# Fitting a nanobody to the aromatic patch of a TIGR03118 family protein

A tryptophan in one of the target's strands marks this binding site, with a second tryptophan and phenylalanines nearby. The target was an actinomycete TIGR03118 family protein, possibly a single domain of it, and the binder was a 115-residue nanobody. All structures and binding outcomes here came from calculation, and none was measured.

Target sequence: MATGPDTGFVNPFATGDPIDPANPGSGKHARPGDPAPFNLVTTGDRVFVTYAVTKAAEDSADGTDFDASEEDSLDAEREVAVGDRPDRGKVAEFDWGGVRVLDDGGRLNAPWGLAIAPANFGALSGSILVGNFGGAGHIAAFDDTTGTFIDYVRDESGAVLGIEWLWGLLFGNGESLGDSNSLYFTAGPADEKDGVFGRLRAAN

Starting nanobody: QVQLQESGGGLVQAGGSLRLSCAVSGIDFSGYVMYWYRQAPGKQRELVAIINTESDTLYADSAKGRFTISRDNTKNTVYLQMDNLKPEDTAVYYCNARSPGRTYWGQGTQVTVSS

Folding the sequences together gives this model.
Amino acid sequence: MATGPDTGFVNPFATGDPIDPANPGSGKHARPGDPAPFNLVTTGDRVFVTYAVTKAAEDSADGTDFDASEEDSLDAEREVAVGDRPDRGKVAEFDWGGVRVLDDGGRLNAPWGLAIAPANFGALSGSILVGNFGGAGHIAAFDDTTGTFIDYVRDESGAVLGIEWLWGLLFGNGESLGDSNSLYFTAGPADEKDGVFGRLRAAN
Amino acid sequence: QVQLQESGGGLVQAGGSLRLSCAVSGIDFSGYVMYWYRQAPGKQRELVAIINTESDTLYADSAKGRFTISRDNTKNTVYLQMDNLKPEDTAVYYCNARSPGRTYWGQGTQVTVSS
Repeated sequence: MATGPDTGFVNPFATGDPIDPANPGSGKHARPGDPAPFNLVTTGDRVFVTYAVTKAAEDSADGTDFDASEEDSLDAEREVAVGDRPDRGKVAEFDWGGVRVLDDGGRLNAPWGLAIAPANFGALSGSILVGNFGGAGHIAAFDDTTGTFIDYVRDESGAVLGIEWLWGLLFGNGESLGDSNSLYFTAGPADEKDGVFGRLRAAN
Repeated sequence: QVQLQESGGGLVQAGGSLRLSCAVSGIDFSGYVMYWYRQAPGKQRELVAIINTESDTLYADSAKGRFTISRDNTKNTVYLQMDNLKPEDTAVYYCNARSPGRTYWGQGTQVTVSS
């Protein structure tokens, strides 16, 4: 069972008209180009929503023809280098006290996968890891206390790890779901739904 | 080919209940996050509920406490149980299936709540 806000979900990035003017807590409609919910990720009793930017289109004036810019993000962002700021996604955590938006600095592109790194995951221990489906498939790490960006996940050479078509992220639980020190991921062409399943372990 | 087919809409009096279904074919249903949206006449389409691949749920404020989204991966079907219906719930209800790089919409089913 997911733990979420008592008053119901509100998209904090929507900029359109109030959904219910008589109930301000009901939020706003998304406009084309606003971030809209992309994935719902729960871990423990924590609830996160990832957001992808909707594409402006004449037929999608209400911001619900959620293009997610998956194709545009893939094409435009496949060449994004470390340091580029695509600014095409958001992540928010929802709990009893309200909503917290990760301070991503524009680094997210159609983020889908999210996992909390364990205490023994090196320099990124305890961080919130967010996998970008768009662009080069970087995994951004955020400090769980402040919500600020720490670094990207890197390979053994120190280069920023990129996983083309990155979707899901999951740490094992030391039981039926694999080794608790390993970050598991899925990637690959979504049409076949037979994406690549892989594993990453923290050095030392 | 991918098909999302909603059913279970209809006319109901205020305070009543309806159960919507969305049967999905042509994709690996268990890998998709499922959504219900609705669009009332003259209004923009709005999110009602989300259910992820692990069956965790999140509801819009207008639905919380009255509506329940669920899924049955053995039947490739997502449901929306709607209780204590109000006239303002009158809308066309759409299911939506999403995974990275893919999104599919159903044709919608009409729900009309009379006073």

Residues are numbered sequentially along each chain, without an antibody numbering scheme. Substitutions always refer to the binder, and each variant was built from the running best and compared with it.

## The binding loops around W112 and F133

The first variant was G31R/G101S. G31 in CDR1 had no lasting contact, while G101 in CDR3 grazed the target's E70 and F133. Predicted binding improved, and this became the running best. S101 packed against F133 and R31 brushed the target's W167 and K193, although the binder's R102 stopped packing on target A190. Replacing glycines may have added surface and steadied the loops, but neither substitution was tested alone.

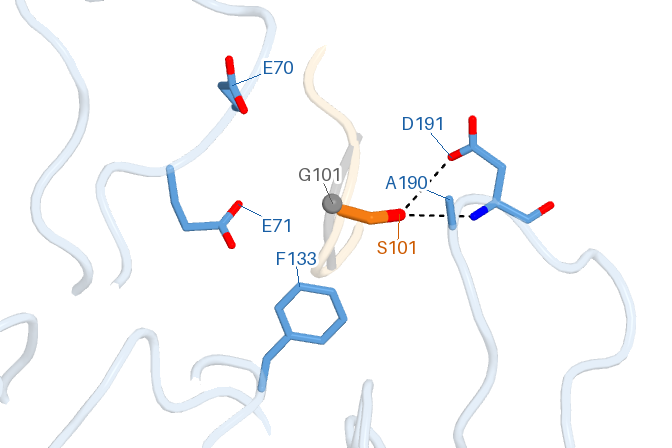
G101S near target E70, F133 and A190, with the old side chain in gray, the new one in orange and target residues in blue. Each close-up shows one of several predicted models, with close polar atoms joined by dashes; the text goes by what most predictions agree on, which may be fewer bonds.

Y35D/P100E/T103W changed a hydrogen-bond partner of the target's F38 backbone (Y35), a proline resting on its W112, F133 and W167, and a threonine skimming its A68 and S69. The calculations indicated that this strongly disfavored complex formation, and no reliable pose emerged. Aspartate is too short to stand in for tyrosine, and burying glutamate among aromatic rings was probably costly.

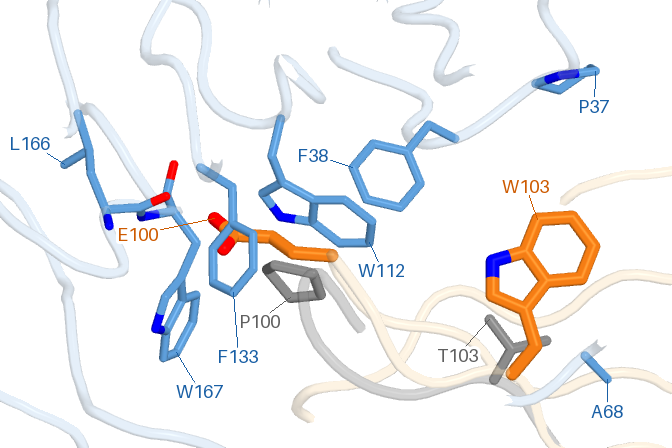
P100E and T103W on the running best's pose, with target F38, A68, W112, F133 and W167.

V33S/Y59M altered V33 in CDR1, which packed on target W112, and Y59 in CDR2, whose backbone hydrogen-bonded to that of target F9. The pair made the modelled binder far less sticky, with no dependable placement. Serine may have covered the tryptophan poorly. Methionine can make the same backbone bond, so the contacts do not explain any part it played.

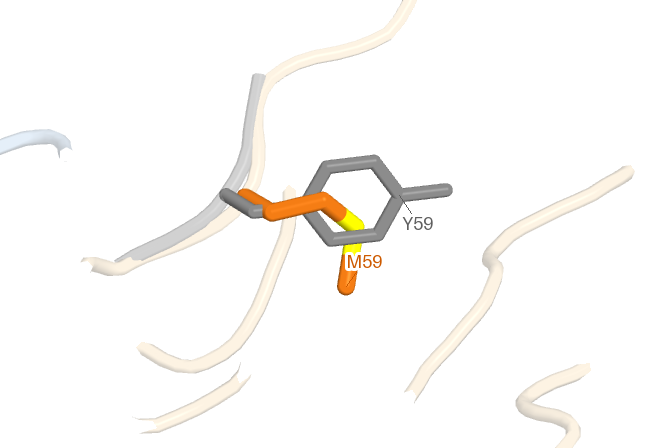
Y59M on the running best's pose, with no target residue near enough to draw.

Next came L58I/S99P. L58 in CDR2 lay against the target's F9 and L40, and S99 in CDR3 lightly touched its F38 and W112. Given these substitutions, the binder was expected to bind much worse, and its position became uncertain. Isoleucine branches closer to the backbone than leucine and may have fitted badly, while a second proline beside P100 could have distorted CDR3.

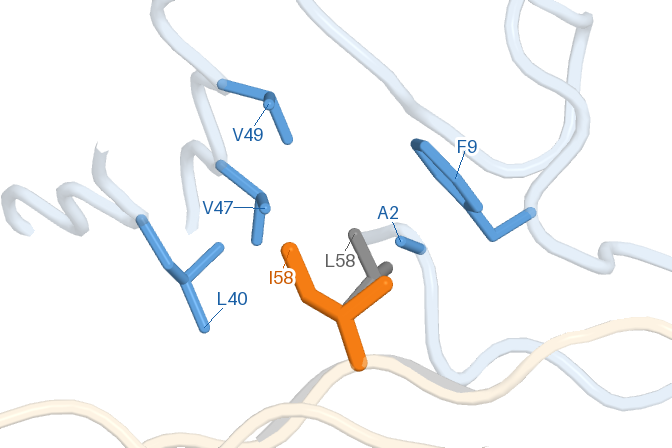
L58I on the running best's pose, among target A2, F9, L40, V47 and V49.

## The F38–L40 strand and the CDR3 rim

In Y35P/N52D/S101D, the original residues all met the target: Y35 bonded to the F38 backbone, N52 packed on L40 and bonded to its backbone, and S101 rested on F133. This variant was by far the weaker predicted binder, with no convincing pose. Proline removes the tyrosine hydroxyl and tends to disrupt strands. The aspartates also brought negative charge to hydrophobic surfaces on an already acidic target, a plausible further penalty.

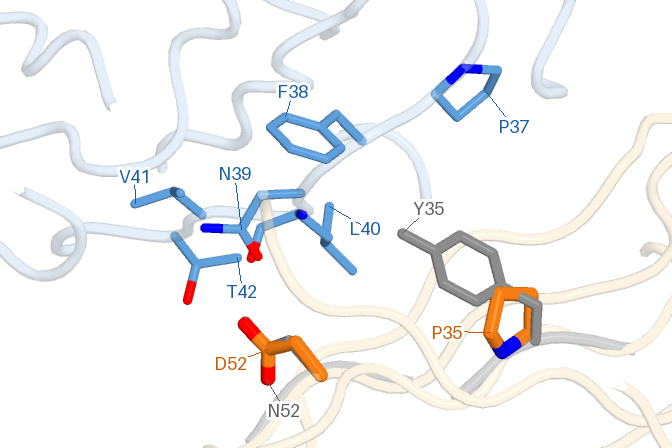
N52D and Y35P on the running best's pose, beside target P37 through T42.

V33P/R102K replaced the valine on target W112 and an arginine that, in the running best, formed a salt bridge with target D191. The prediction marked it as a worse binder. P33 still packed on W112, and the binder's R98 gained contacts with the target's P37 backbone and F66, but K102 only grazed A190 and D191. Lysine kept the charge without keeping the bridge, which may account for some of the decline.

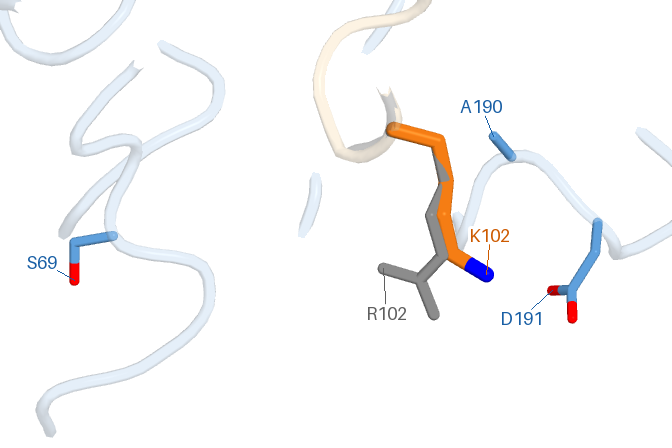
R102K near target S69, A190 and D191.

S99G/P100D/T103L lay entirely in CDR3, changing the proline on the target's aromatic patch and the light contacts of S99 with F38 and W112 and of T103 with A68 and S69. Computed binding fell sharply. The nanobody adopted a different pose in which none of the new residues held a contact. As with glutamate earlier, an acid at position 100 probably suited the patch poorly, and glycine may have loosened the loop.

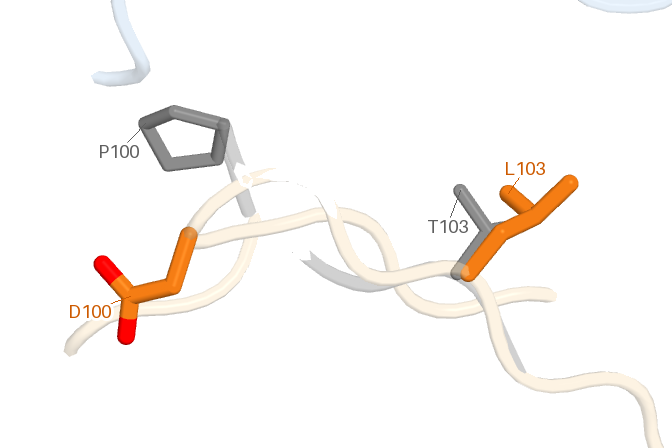
P100D and T103L, with the earlier binder laid onto the variant's pose and no target residue near enough to draw.

T57W/P100I/R102K combined changes to a CDR2 threonine that brushed target T3 and L40, the proline on the aromatic patch, and the arginine paired with target D191. The calculations indicated that it disfavored complex formation. W57 packed along the target's A2, T3 and G4, I100 kept the proline's aromatic partners, and the binder's Y35 and I50 picked up target P37. K102 again failed to make the salt bridge. A hydrophobic residue at 100 thus seemed compatible with the pose, but added contacts did not ensure a better prediction.

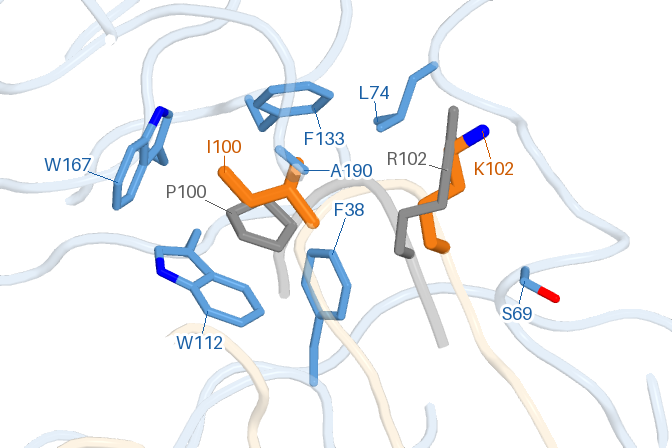
P100I and R102K with target F38, W112, F133, W167 and A190.

R98F/S99F/T103Q changed CDR3 residues that touched the target only lightly in the running best: R98 at P37, F38 and W112, S99 at F38 and W112, and T103 at A68 and S69. It rendered the modelled binder much less sticky. F98 packed on the target's F38, F66 and W112, F99 on W167 and A190, and Q103 bonded to the backbone of T64 and F66. However, the pose shifted, and the binder's I50 and N52 stopped packing on target L40. The bulky rings may have levered CDR2 out of place.

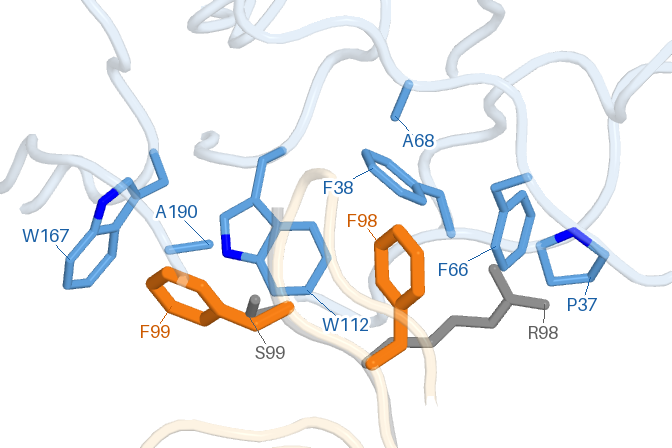
R98F and S99F among target F38, F66, W112, W167 and A190.

Y59F/P100R returned to the tyrosine whose backbone paired with target F9 and the proline on W112, F133 and W167. With this pair, the binder was expected to bind far worse, and no trustworthy pose was found. Phenylalanine retains the backbone groups, so suspicion fell mainly on arginine. Charges of either sign at position 100 had now accompanied large predicted losses, though always alongside other substitutions.

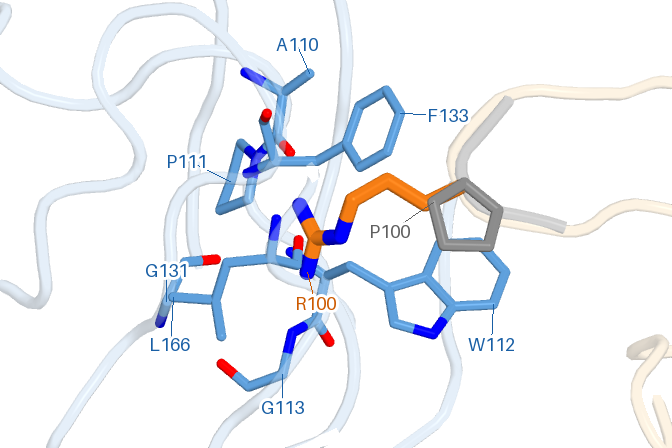
P100R on the running best's pose, near target P111, W112, F133 and L166.

S99A/Y104H altered two marginal CDR3 contacts, S99 with target F38 and W112, and Y104 with target D191. It was much the weaker binder in the model. The pose shifted, A99 skimmed F38, W112 and A190, and H104 had no persistent partner. These small contact changes did not explain so large a drop.

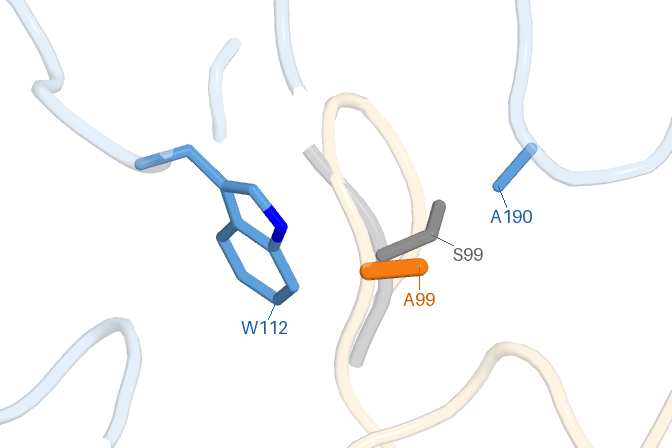
S99A near target W112 and A190.

## The L40–T42 surface and the flanks of the aromatic patch

D56R/L58F changed two CDR2 residues: D56, which packed on and hydrogen-bonded to target T42, and L58, which sat against target F9 and L40. The prediction was a far worse binder without a settled pose. Both replacements were larger and may have crowded this surface, and R56 could also have been repelled by the target's nearby R46.

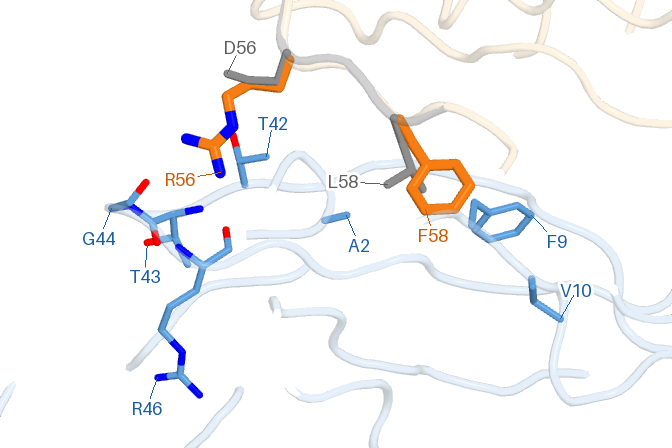
L58F and D56R on the running best's pose, near target F9, T42 and R46.

R31L/L58F/T103S revisited the leucine on target F9 and L40, together with R31, which grazed target W167 and K193, and T103, which grazed A68 and S69. Predicted binding was greatly reduced, and the binder could not be placed reliably. Every variant replacing L58 had ended this way, suggesting that leucine's shape mattered beyond its hydrophobicity.

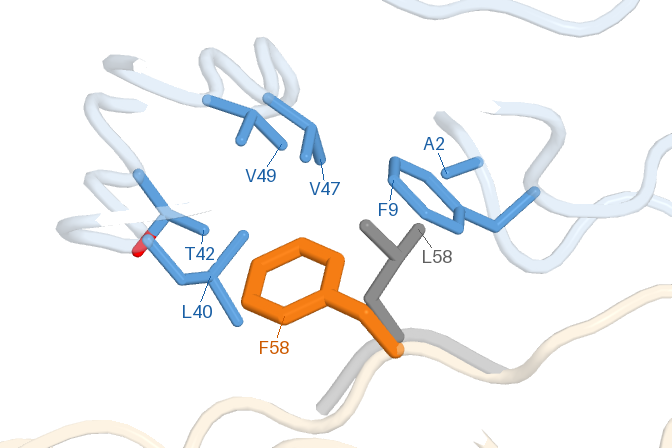
L58F on the running best's pose, among target F9, L40, V47 and V49.

Y35N/S99Y/T103Y removed the tyrosine bonded to the target's F38 backbone and put tyrosines where S99 had brushed F38 and W112 and T103 had brushed A68 and S69. The calculations indicated that this heavily disfavored the complex, leaving no credible pose. Asparagine can donate a hydrogen bond but probably lacked the reach, and the new rings may have overfilled the CDR3 interface.

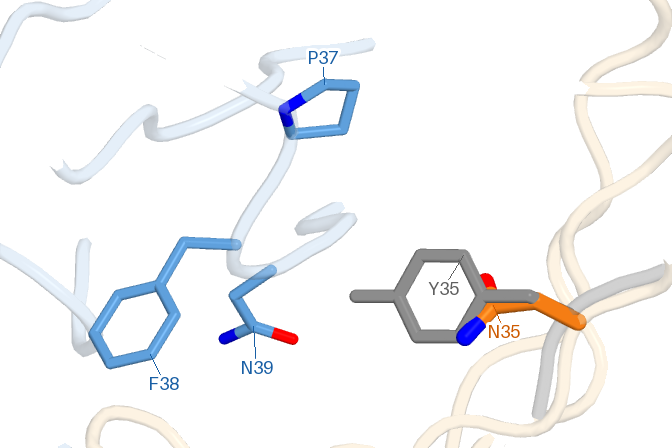
Y35N on the running best's pose, beside target P37, F38 and N39.

D56G/S99N/T103S changed the aspartate bonded to target T42, along with the same lightly engaged S99 and T103. It made the modelled binder stickier and became the running best. N99 packed on the target's W167 and S103 on S69, while G56 only skimmed L40 and T42. The binder's N52 took over hydrogen bonding to T42, and its framework Q44 bonded to the target's T64 backbone.

Compact polar residues may have let CDR3 settle more closely, and removing an acid may have eased repulsion, but no substitution could be credited alone. The R102 salt bridge to target D191 disappeared, so it was evidently dispensable here. T103S had also appeared in a poorly faring variant with R31L/L58F, a reminder that a combination's outcome need not apply to each member.

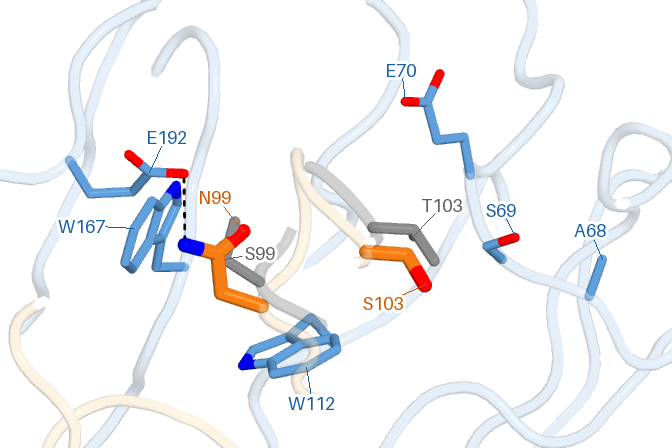
S99N and T103S with target A68, S69, W112 and W167.

E54I/S55G/R98A was built on that design. In CDR2, E54 had no steady partner and S55 grazed target M1, while R98 now packed on target F38 and W112 and bonded to the A68 backbone. Given these changes, the binder was expected to bind much worse. The pose shifted, I54 met target A76, G55 lost contact and A98 merely brushed target W165. The binder's R31, Q44 and K64 also lost their respective contacts with target E192, T64 and D6. Removing arginine's long side chain probably cost a central support.

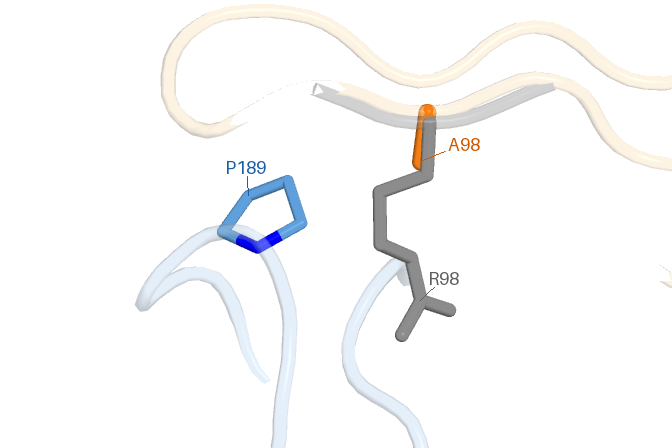
R98A near target P189, with the earlier binder laid onto the variant's pose.

## The whole interface

The best design overall carried G31R/D56G/S99N/G101S/T103S. Its predicted binding was far better than that of the starting nanobody, and its interface was modelled with confidence.

Final nanobody: QVQLQESGGGLVQAGGSLRLSCAVSGIDFSRYVMYWYRQAPGKQRELVAIINTESGTLYADSAKGRFTISRDNTKNTVYLQMDNLKPEDTAVYYCNARNPSRSYWGQGTQVTVSS

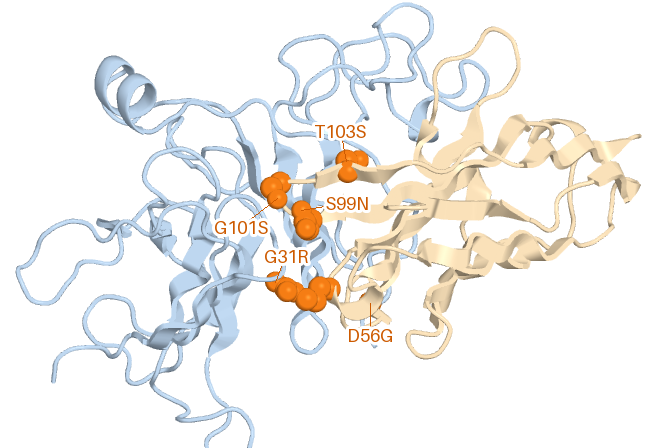
The final complex, with the target in pale blue, the binder in pale orange and side chains that differ from the start as orange spheres.

The predictions favor uncharged, closely fitting cover for the target's W112, F133 and W167, supplied by the binder's V33, P100, N99 and S101, with R98 lying along F38 and W112. At the target's F9 and L40 they favor aliphatic packing from L47, I50 and especially L58. Hydrogen bonds from Y35 and N52 to the target's F38 and L40 backbone, and from the Y59 backbone to F9, help hold this arrangement.

Around the rim, the predictions favor glycine at 56, serine at 103 and polar partners for the target: R31 for the E192 backbone, and framework Q44, R45, D61 and K64 for T64, D59, N23 and P5 respectively. They argue against charge at 100, aromatic bulk at 99, lysine at 102 and replacing Y35, L58 or R98. Because every variant combined substitutions, these preferences are inferences, best supported where the same pattern recurred.